The target is a helix-turn-helix domain-containing protein from Gammaproteobacteria.

Target sequence: MSHDSPLPLRLRQARERKGLSQRRLGLNAGLDELSASPRINHYERGRHAPDYSTLSRLAWVLEVPVAFFYAGEDELADWLLLWQEVPQPVRQQTLAELRAHRDEE

Starting antibody Fv, numbered sequentially along each chain: VH: EVKLEESGGGLVQPGRSMKLSCVASGFDFSQINMNWVRQSPEKGLEWIAQILISLFDYETYYSDSVKGRFTISRDDSKSSVYLQMKNLRSEDMGIYYCTWSRIGESNWGQGTSVTVSS VL: DVVMTQTPLSLPVSLGDQASISCRSSQSLDDYDDPPQLHWYLQKPGQSPKLLIHRVSNLASGVPDRFSGSGSGTDFTLKISRVEAEDLGVYFCSQDDIYSQTFGGGTKLELK

Here is the predicted structure of the unmutated complex.
């Protein structure tokens, strides 16, 4: 059984979803020109983990919440992407429905 | 609804200065890198400058044609981006747009006109 | 800087015609991005440019499927299968570098 972080998989998924190369992602996230591609490749292979500052920049470029990179389940990952896209009234209604369900149990 | 509204253009003599403003609404301005693009009959559309968000330390970038003469700045508390133009030349004449883009999305203001004439 | 050259400068058409507009870059657009960061805009009279196509062939929201984009390397094409009155205006291609953009000179689509 592996306890591997989902971050390598989620980073690659988000990058491919946006159609970005590893190089362009790294450059847009503020990585140095010579290290941009190799650093993103290392993150996607699980060789290194980005610090929070770097991860926040990557999340911004990829238009995903930082939490997306730590979603171990595909359903949660999808939920996080949808959540950031819906308007605040829909978010509030959804939270109320989930809280109401929890309270019934 | 995204809105970008430029102002501050007008008639200016060569060698003088002018400051353009752009006020934004309908989106989280603090999360968006902002650009100025100008349009002239002679040169068409020309990217001028970009200022990044606080996540990227508000770094700035300029086209070679304006580097050293123009300064882009932003004030996130006022949802505004500015372009300070010094030592204006006839080739700086045109319509100036504030703009921003994300993948699959591009937003432009209506533009403000800058005329450089003696 | 990369130079973007559009042809033709003016394209007179009748409504219902097929139209084709070319954009050529002075350097191969980087193949590391797939597809390249090559975009098309339409500027109608008195308006600012509006995004039509991003990354060579992806239609922006609300853009009808009579528009299409294609190309690679240095050669890119925008096509309109049947021109309608709302399609008239000036078309620009652009390419994105990391912090900057370069635009083509424009192609005016106008009635004969």
């Amino acid at each position: 059984m592996s306890h591997d972080s989902p971050l390598p998989l989620r980073l690659r998924q988000a990058r491919e979803r946006k159609g970005l190369s590893q190089r362009r992602l790294g450059l847009n996230a503020g990585l140095d020109e010579l290290s941009a591609s190799p650093r993103i490749n290392h993150y996607e292979r699980g060789r290194h983990a980005p610090d929070y500052s770097t991860l926040s920049r990557l999340a911004w470029v990829l238009e995903v919440p930082v939490a997306f990179f730590y979603a171990g389940e595909d359903e949660l990952a999808d939920w996080l992407l949808l959540w950031q896209e819906v308007p605040q009234p829909v978010r509030q209604q959804t939270l109320a429905e989930l809280r109401a369900h929890r309270d019934e149990e | 609804e995204v809105k970008l509204e430029e102002s501050g253009g007008g008639l200016v003599q060569p060698g003088r200065s002018m400051k353009l403003s752009c006020v934004a609404s309908g989106f989280d301005f603090s999360q968006i890198n902002m650009n100025w693009v100008r349009q002239s009959p002679e040169k068409g559309l020309e990217w001028i400058a970009q200022i990044l968000i606080s996540l990227f330390d508000y770094e700035t970038y300029y086209s070679d044609s304006v580097k050293g003469r123009f300064t882009i700045s932003r004030d996130d508390s006022k949802s505004s981006v500015y372009l300070q133009m010094k030592n204006l030349r006839s080739e700086d004449m045109g319509i100036y747009y504030c703009t921003w883009s994300r993948i699959g999305e591009s937003n432009w203001g209506q533009g403000t006109s800058v005329t450089v004439s003696s | 800087d990369v130079v973007m050259t559009q042809t033709p400068l003016s394209l007179p058409v009748s409504l219902g015609d097929q139209a084709s507009i070319s954009c050529r870059s002075s350097q191969s657009l980087d193949d590391y991005d797939d597809p390249p960061q090559l975009h098309w805009y339409l500027q109608k009279p008195g308006q600012s440019p509006k995004l039509l196509i991003h990354r060579v062939s992806n239609l922006a929201s609300g853009v009808p499927d009579r528009f299409s984009g294609s190309g690679s390397g240095t050669d890119f094409t925008l096509k309109i299968s049947r021109v309608e009155a709302e399609d008239l205006g000036v078309y620009f291609c652009s390419q994105d570098d990391i912090y900057s953009q370069t635009f083509g000179g424009g192609t005016k689509l106008e009635l004969k």

All structures and effects on binding are computed predictions rather than measurements.

## Mutant 1

VH p.Phe56Tyr/VL p.Asp33Ser alters two loops. In CDR-H2, Phe56 rests against target Ala29, Arg57 and Trp60. In CDR-L1, Asp33 hydrogen-bonds to target Ser21 and forms a salt bridge with Arg24. With these mutations, binding is expected to fall sharply relative to the starting design. No reliable complex emerges. Either the added hydroxyl or the lost charge could be responsible.

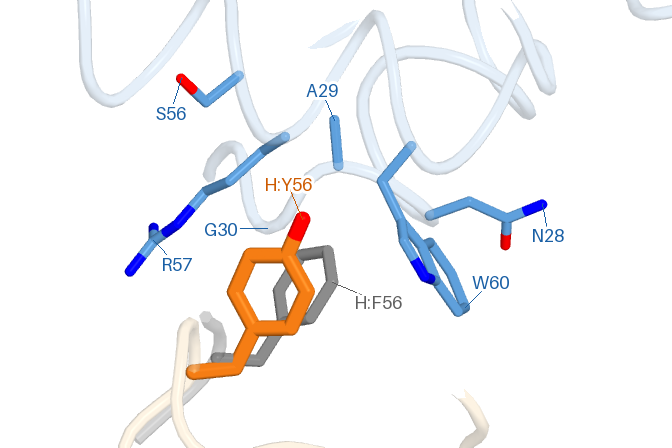
VH p.Phe56Tyr on the earlier pose near target Ala29, Arg57 and Trp60, with the old side chain gray, the new orange and target residues blue. Here and below, any dashes link polar atoms that lie close in one sampled model; only those that persist from model to model count as bonds in the text.

## Mutant 2

VH p.Phe56Thr alone replaces the ring that meets target Ala29, Arg57 and Trp60. Of the two, the working design (still the starting sequence) is predicted to bind far better. The pose changes, and Thr56 contacts target Asn28 instead. A small polar side chain probably cannot cover the surface that phenylalanine fills.

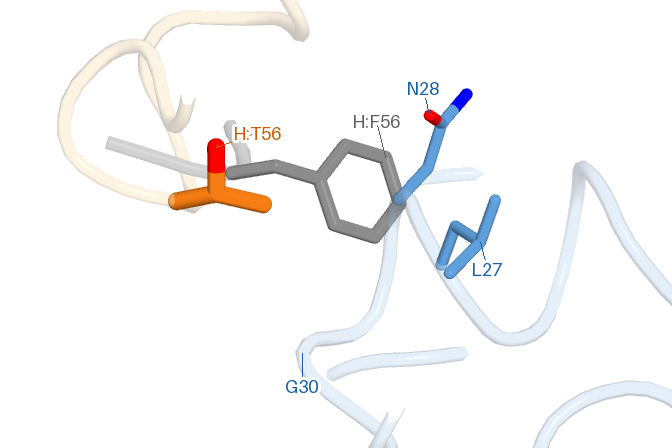
VH p.Phe56Thr near target Leu27 and Asn28, with the old binder overlaid on the new pose.

## Mutant 3

VH p.Ile53Thr/VL p.Asp33Val changes a CDR-H2 contact with target Trp60 and the aspartate that engages target Ser21 and Arg24. The predicted verdict is strongly unfavorable, and the binder's placement is uncertain. Threonine offers less nonpolar surface and valine cannot form a salt bridge, so either may contribute.

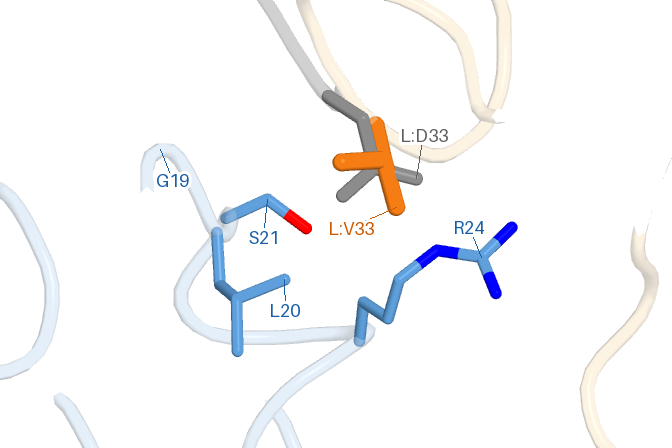
VL p.Asp33Val on the earlier pose, near target Ser21 and Arg24.

## Mutant 4

VL p.Asp96Ser/p.Asp97Asn neutralizes part of CDR-L3, where the Asp96 backbone hydrogen-bonds to target Arg24 and Asp97 grazes the same residue. Against the working design, this mutant is predicted to bind much more weakly. The model settles on no dependable pose. Negative charge near Arg24 may help even without a direct salt bridge.

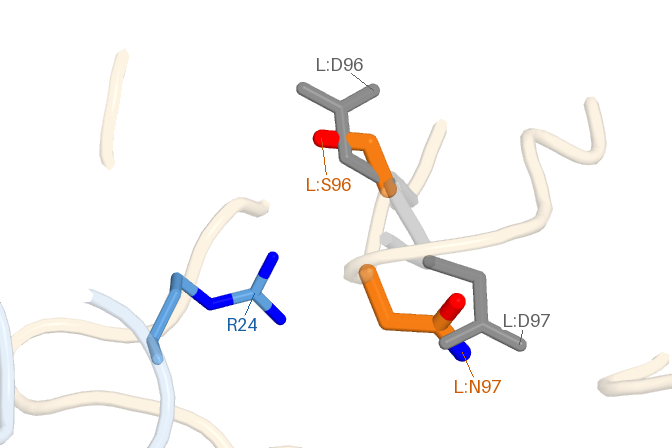
VL p.Asp96Ser/p.Asp97Asn on the earlier pose, near target Arg24.

## Mutant 5

In VH p.Leu55Met/p.Arg102Tyr, the original Leu55 lies against target Ser56, Arg57 and Trp60, with a backbone hydrogen bond to Arg57. Arg102, in CDR-H3, contacts target Trp60, hydrogen-bonds to its backbone and pairs with Glu63. The interface is expected to become much weaker, and its geometry is unresolved. Loss of the charge pair or of leucine's branched shape could explain this.

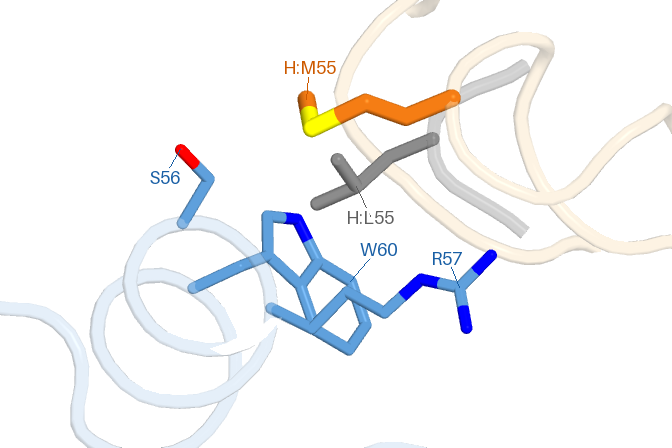
VH p.Leu55Met on the earlier pose, near target Ser56, Arg57 and Trp60.

## Mutant 6

VH p.Leu55His changes only the leucine beside target Ser56, Arg57 and Trp60. Predicted binding drops steeply relative to the working design, with no credible docking arrangement. A rigid, polar ring seems poorly suited to a site formed partly by tryptophan and the aliphatic stem of arginine.

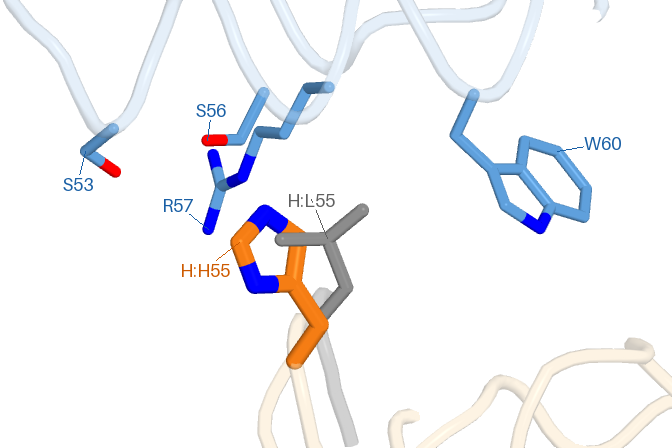
VH p.Leu55His on the earlier pose, near target Ser56, Arg57 and Trp60.

## Mutant 7

VH p.Leu52Gln/VL p.Asp34Trp replaces a CDR-H2 leucine without stable target contact and a CDR-L1 aspartate that brushes target Gly19. Here the better predicted binder is the mutant, which becomes the working design.

Gln52 also makes no lasting contact, while Trp34 forms a backbone-to-backbone hydrogen bond with target Ser21. VL Asp33 gains a salt bridge with target Arg23, and VL Arg55 hydrogen-bonds to the backbone of target Lys18 and Gly19. VL Asp33 loses its bond to the Ser21 backbone, and VL Ile98 leaves Arg24. The benefit may reflect resettled loops, but neither mutation can be credited alone.

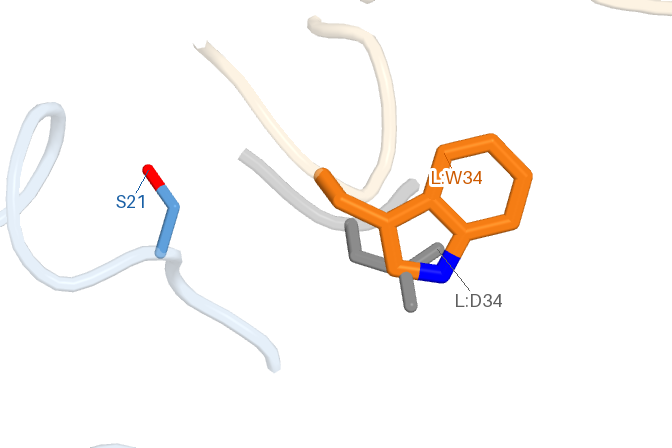
VL p.Asp34Trp near target Ser21, with the old binder overlaid on the new pose.

## Mutant 8

VH p.Asn33Tyr/VL p.Pro35Asp alters a CDR-H1 residue touching target Trp60 and a CDR-L1 proline lying against target Gly19. The computed effect on binding is highly unfavorable. Tyr33 still meets Trp60, but Asp35 hardly reaches Gly19. Although VL Ile98 regains target Arg24, VH Arg102 loses its Trp60 contacts and its salt bridge with target Glu63. Tyrosine may crowd Arg102, or removing proline may loosen CDR-L1.

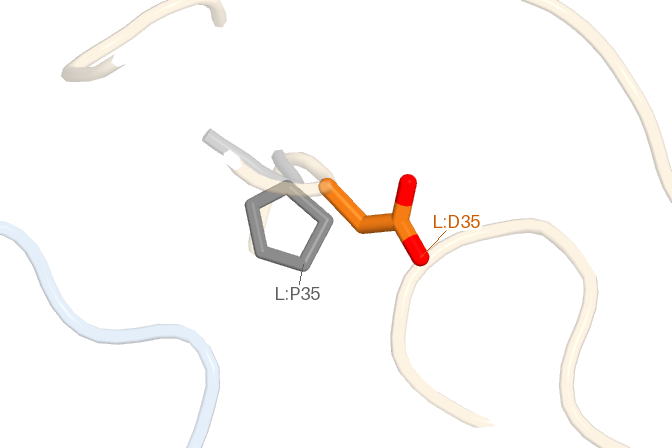
VL p.Pro35Asp, with the old binder overlaid on the new pose and no target residue close enough to draw.

## Mutant 9

VH p.Phe56Ile/VL p.Asp97Glu exchanges the ring against target Ala29, Arg57 and Trp60, and lengthens a residue whose backbone now hydrogen-bonds to target Arg24. The mutant is predicted to bind far less tightly than the working design and cannot be placed reliably. Hydrophobicity alone may be insufficient at VH position 56, although Glu97 could also be the cause.

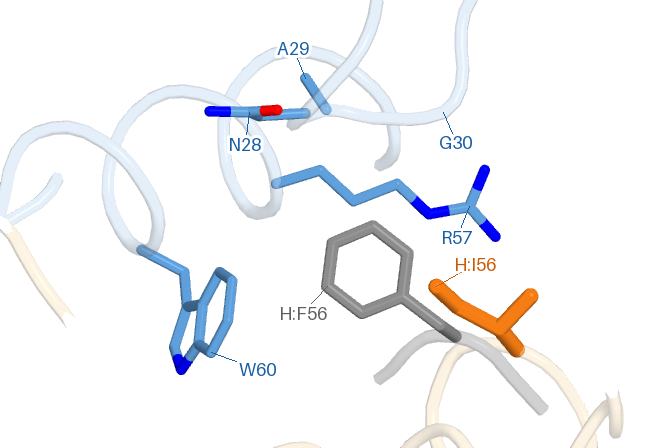
VH p.Phe56Ile on the earlier pose, near target Ala29, Arg57 and Trp60.

## Mutant 10

VH p.Asn33Arg lengthens and charges a side chain touching target Trp60. The interface is expected to become neither appreciably stronger nor weaker, and the mutation is not retained. Arg33 contacts Trp60 while VH Arg102 stops resting against it. VL Ile98 regains target Arg24, but the backbone bonds from VL Trp34 to Ser21 and VL Asp97 to Arg24 disappear. These changes may roughly cancel.

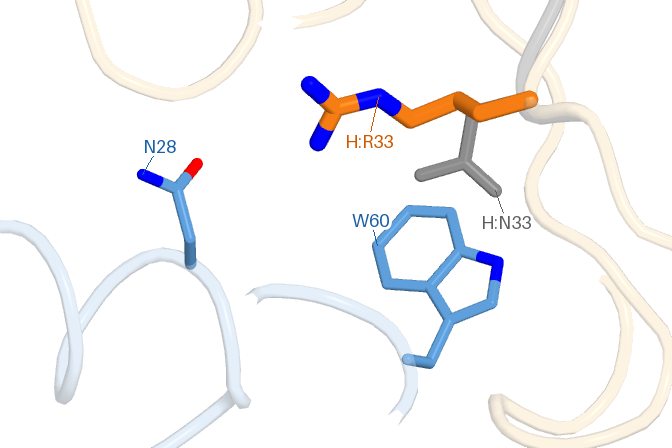
VH p.Asn33Arg near target Asn28 and Trp60.

## Mutant 11

VL p.Asp33Trp/p.Arg55Met removes two charges. Asp33 engages target Ser21, Arg23 and Arg24, while Arg55, in CDR-L2, hydrogen-bonds to the backbone of target Lys18 and Gly19. Binding is expected to decrease greatly relative to the working design, and no trustworthy pose is found. Tryptophan cannot supply the salt bridges, nor methionine the hydrogen-bond donors, so both losses may matter.

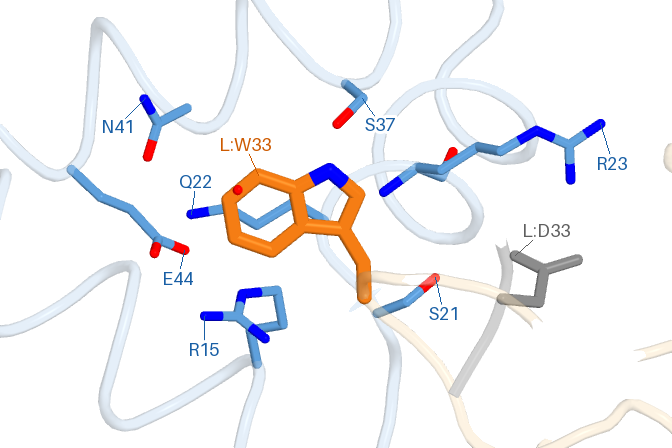
VL p.Asp33Trp on the earlier pose, near target Ser21, Gln22 and Arg23.

## Mutant 12

VL p.Asp33Glu/p.Ile98Met extends the acid engaging target Ser21, Arg23 and Arg24 and replaces a CDR-L3 contact with target Leu27. The working design is by far the better predicted binder.

Glu33 lies against target Leu20 without the former polar bonds, and Met98 touches target Leu27 and Asn28. The VL Trp34 backbone bond shifts from target Ser21 to Gly19, VL Gln37 leaves Arg24, and VH Ile103 leaves Leu20. CDR-L1 appears to slip, suggesting that charge alone does not hold it, though Met98 may contribute.

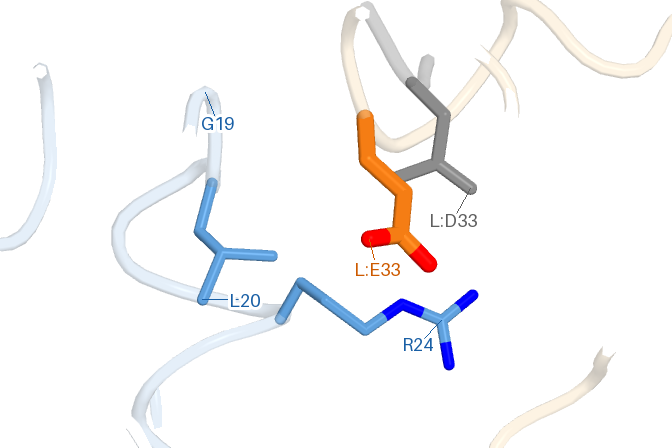
VL p.Asp33Glu near target Leu20 and Arg24, with the old binder overlaid on the new pose.

## Mutant 13

VL p.Tyr32Ser/p.Gln37Val shrinks two CDR-L1 residues. Tyr32 lightly touches target Ser21 and Arg23, and Gln37 rests against Arg24. The predicted verdict is unfavorable. Ser32 only skims Ser21, while Val37 keeps the Arg24 contact. Backbone bonds from VL Trp34 to Ser21 and VL Asp97 to Arg24 are lost, so the smaller residues may support the loops less well.

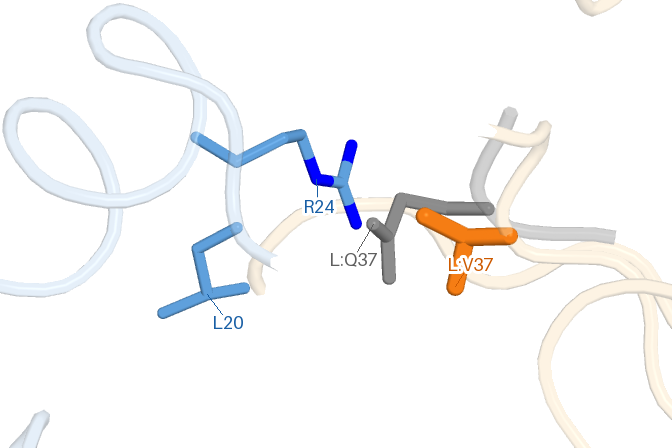
VL p.Gln37Val near target Leu20 and Arg24.

## Mutant 14

VH p.Glu105Arg reverses the charge of a CDR-H3 residue with no persistent target contact. The mutant is predicted to bind more tightly and becomes the working design. Arg105 forms a salt bridge with target Glu63, and VH Arg102 gains a hydrogen bond to the target Val61 backbone, although VL Asp96 loses its bond to Arg24. Turning likely repulsion from Glu63 into attraction plausibly explains the gain.

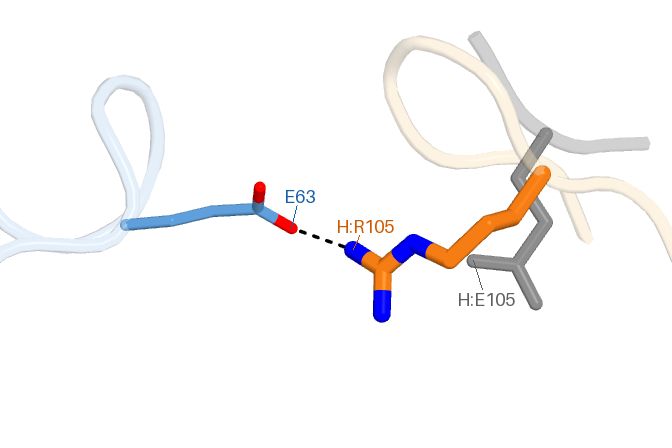
VH p.Glu105Arg near target Glu63.

## Mutant 15

VH p.Leu55Lys puts a charge on the residue lying against target Ser56, Arg57 and Trp60. The interface is expected to weaken. Lys55 hydrogen-bonds to Ser56 and retains both the backbone bond to Arg57 and contact with Arg57 and Trp60. Its aliphatic stem may mimic leucine better than histidine does, but positive charge beside Arg57 probably carries a cost.

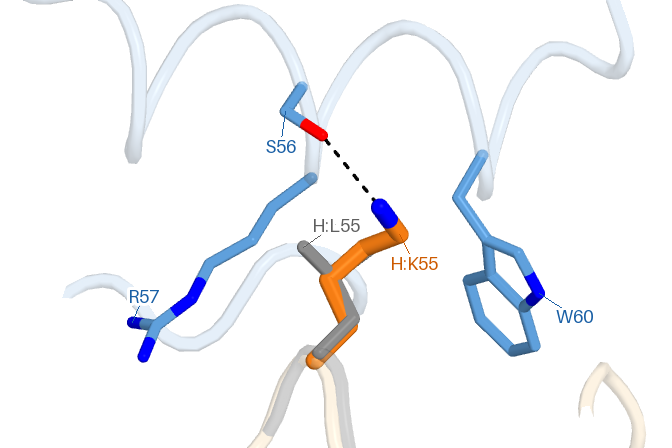
VH p.Leu55Lys near target Ser56, Arg57 and Trp60.

## Mutant 16

VH p.Asn33Arg/VL p.Trp34Asp revisits the asparagine touching target Trp60 and restores aspartate where the Trp34 backbone bonds to target Ser21. Binding is expected to increase relative to the working design, and both mutations are kept.

Arg33 contacts Trp60. Asp34 hydrogen-bonds to the side chain and backbone of Ser21 and lies against target Arg24. VL Asp31 gains salt bridges with target Arg23 and Arg24, while VH Arg102 loses its bridge to Glu63. Arg33 alone was neutral in an earlier background, which hints that a more acidic CDR-L1 helps, but the mutations may act together.

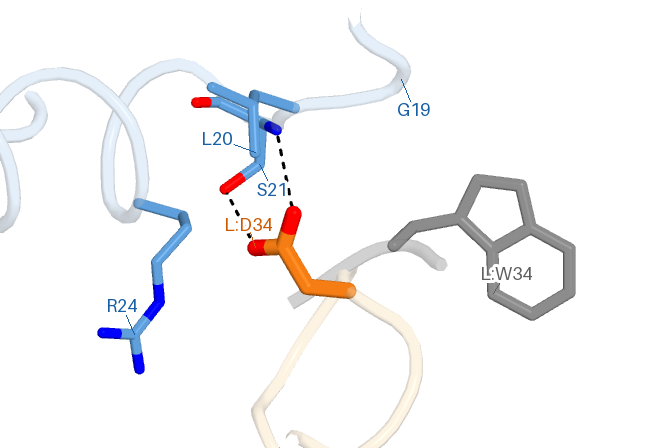
VL p.Trp34Asp near target Ser21 and Arg24.

## Final design

Mutant 16 is the best design overall, with a confidently modelled interface and far better predicted binding than the start. It carries VH p.Asn33Arg/p.Leu52Gln/p.Glu105Arg, and VL is back to its starting sequence.

Final sequence: VH: EVKLEESGGGLVQPGRSMKLSCVASGFDFSQIRMNWVRQSPEKGLEWIAQIQISLFDYETYYSDSVKGRFTISRDDSKSSVYLQMKNLRSEDMGIYYCTWSRIGRSNWGQGTSVTVSS VL: DVVMTQTPLSLPVSLGDQASISCRSSQSLDDYDDPPQLHWYLQKPGQSPKLLIHRVSNLASGVPDRFSGSGSGTDFTLKISRVEAEDLGVYFCSQDDIYSQTFGGGTKLELK

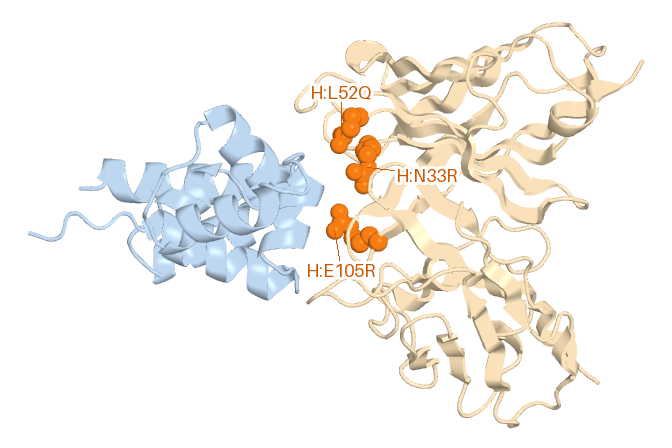
The final complex, with the target pale blue, the binder pale orange and side chains differing from the start as orange spheres.

## What the target favors

Around target Trp60 and Arg57, the predictions favor nonpolar packing from VH Ile53, Leu55 and Phe56, with VH Asp57 pairing with Arg57. Single mutations argue against histidine or lysine at VH 55 and threonine at VH 56. VH 33 accepts asparagine or arginine beside Trp60.

Near target Glu63, the predictions favor arginine over glutamate at VH 105, despite the proximity of target Lys18. VH Arg102 also contacts Glu63 and bonds to the Trp60 backbone.

At target Ser21, Arg23 and Arg24, they favor an aspartate-rich CDR-L1, with VL Asp31 and Asp34 making the final polar contacts and Tyr32 resting against Arg23. VL Arg55 supplies hydrogen bonds to the target backbone at Lys18 and Gly19, and VL Ile98 covers target Leu27. Replacing VL Asp33 or neutralizing VL Asp96 and Asp97 appears best avoided, although that evidence comes entirely from paired mutations.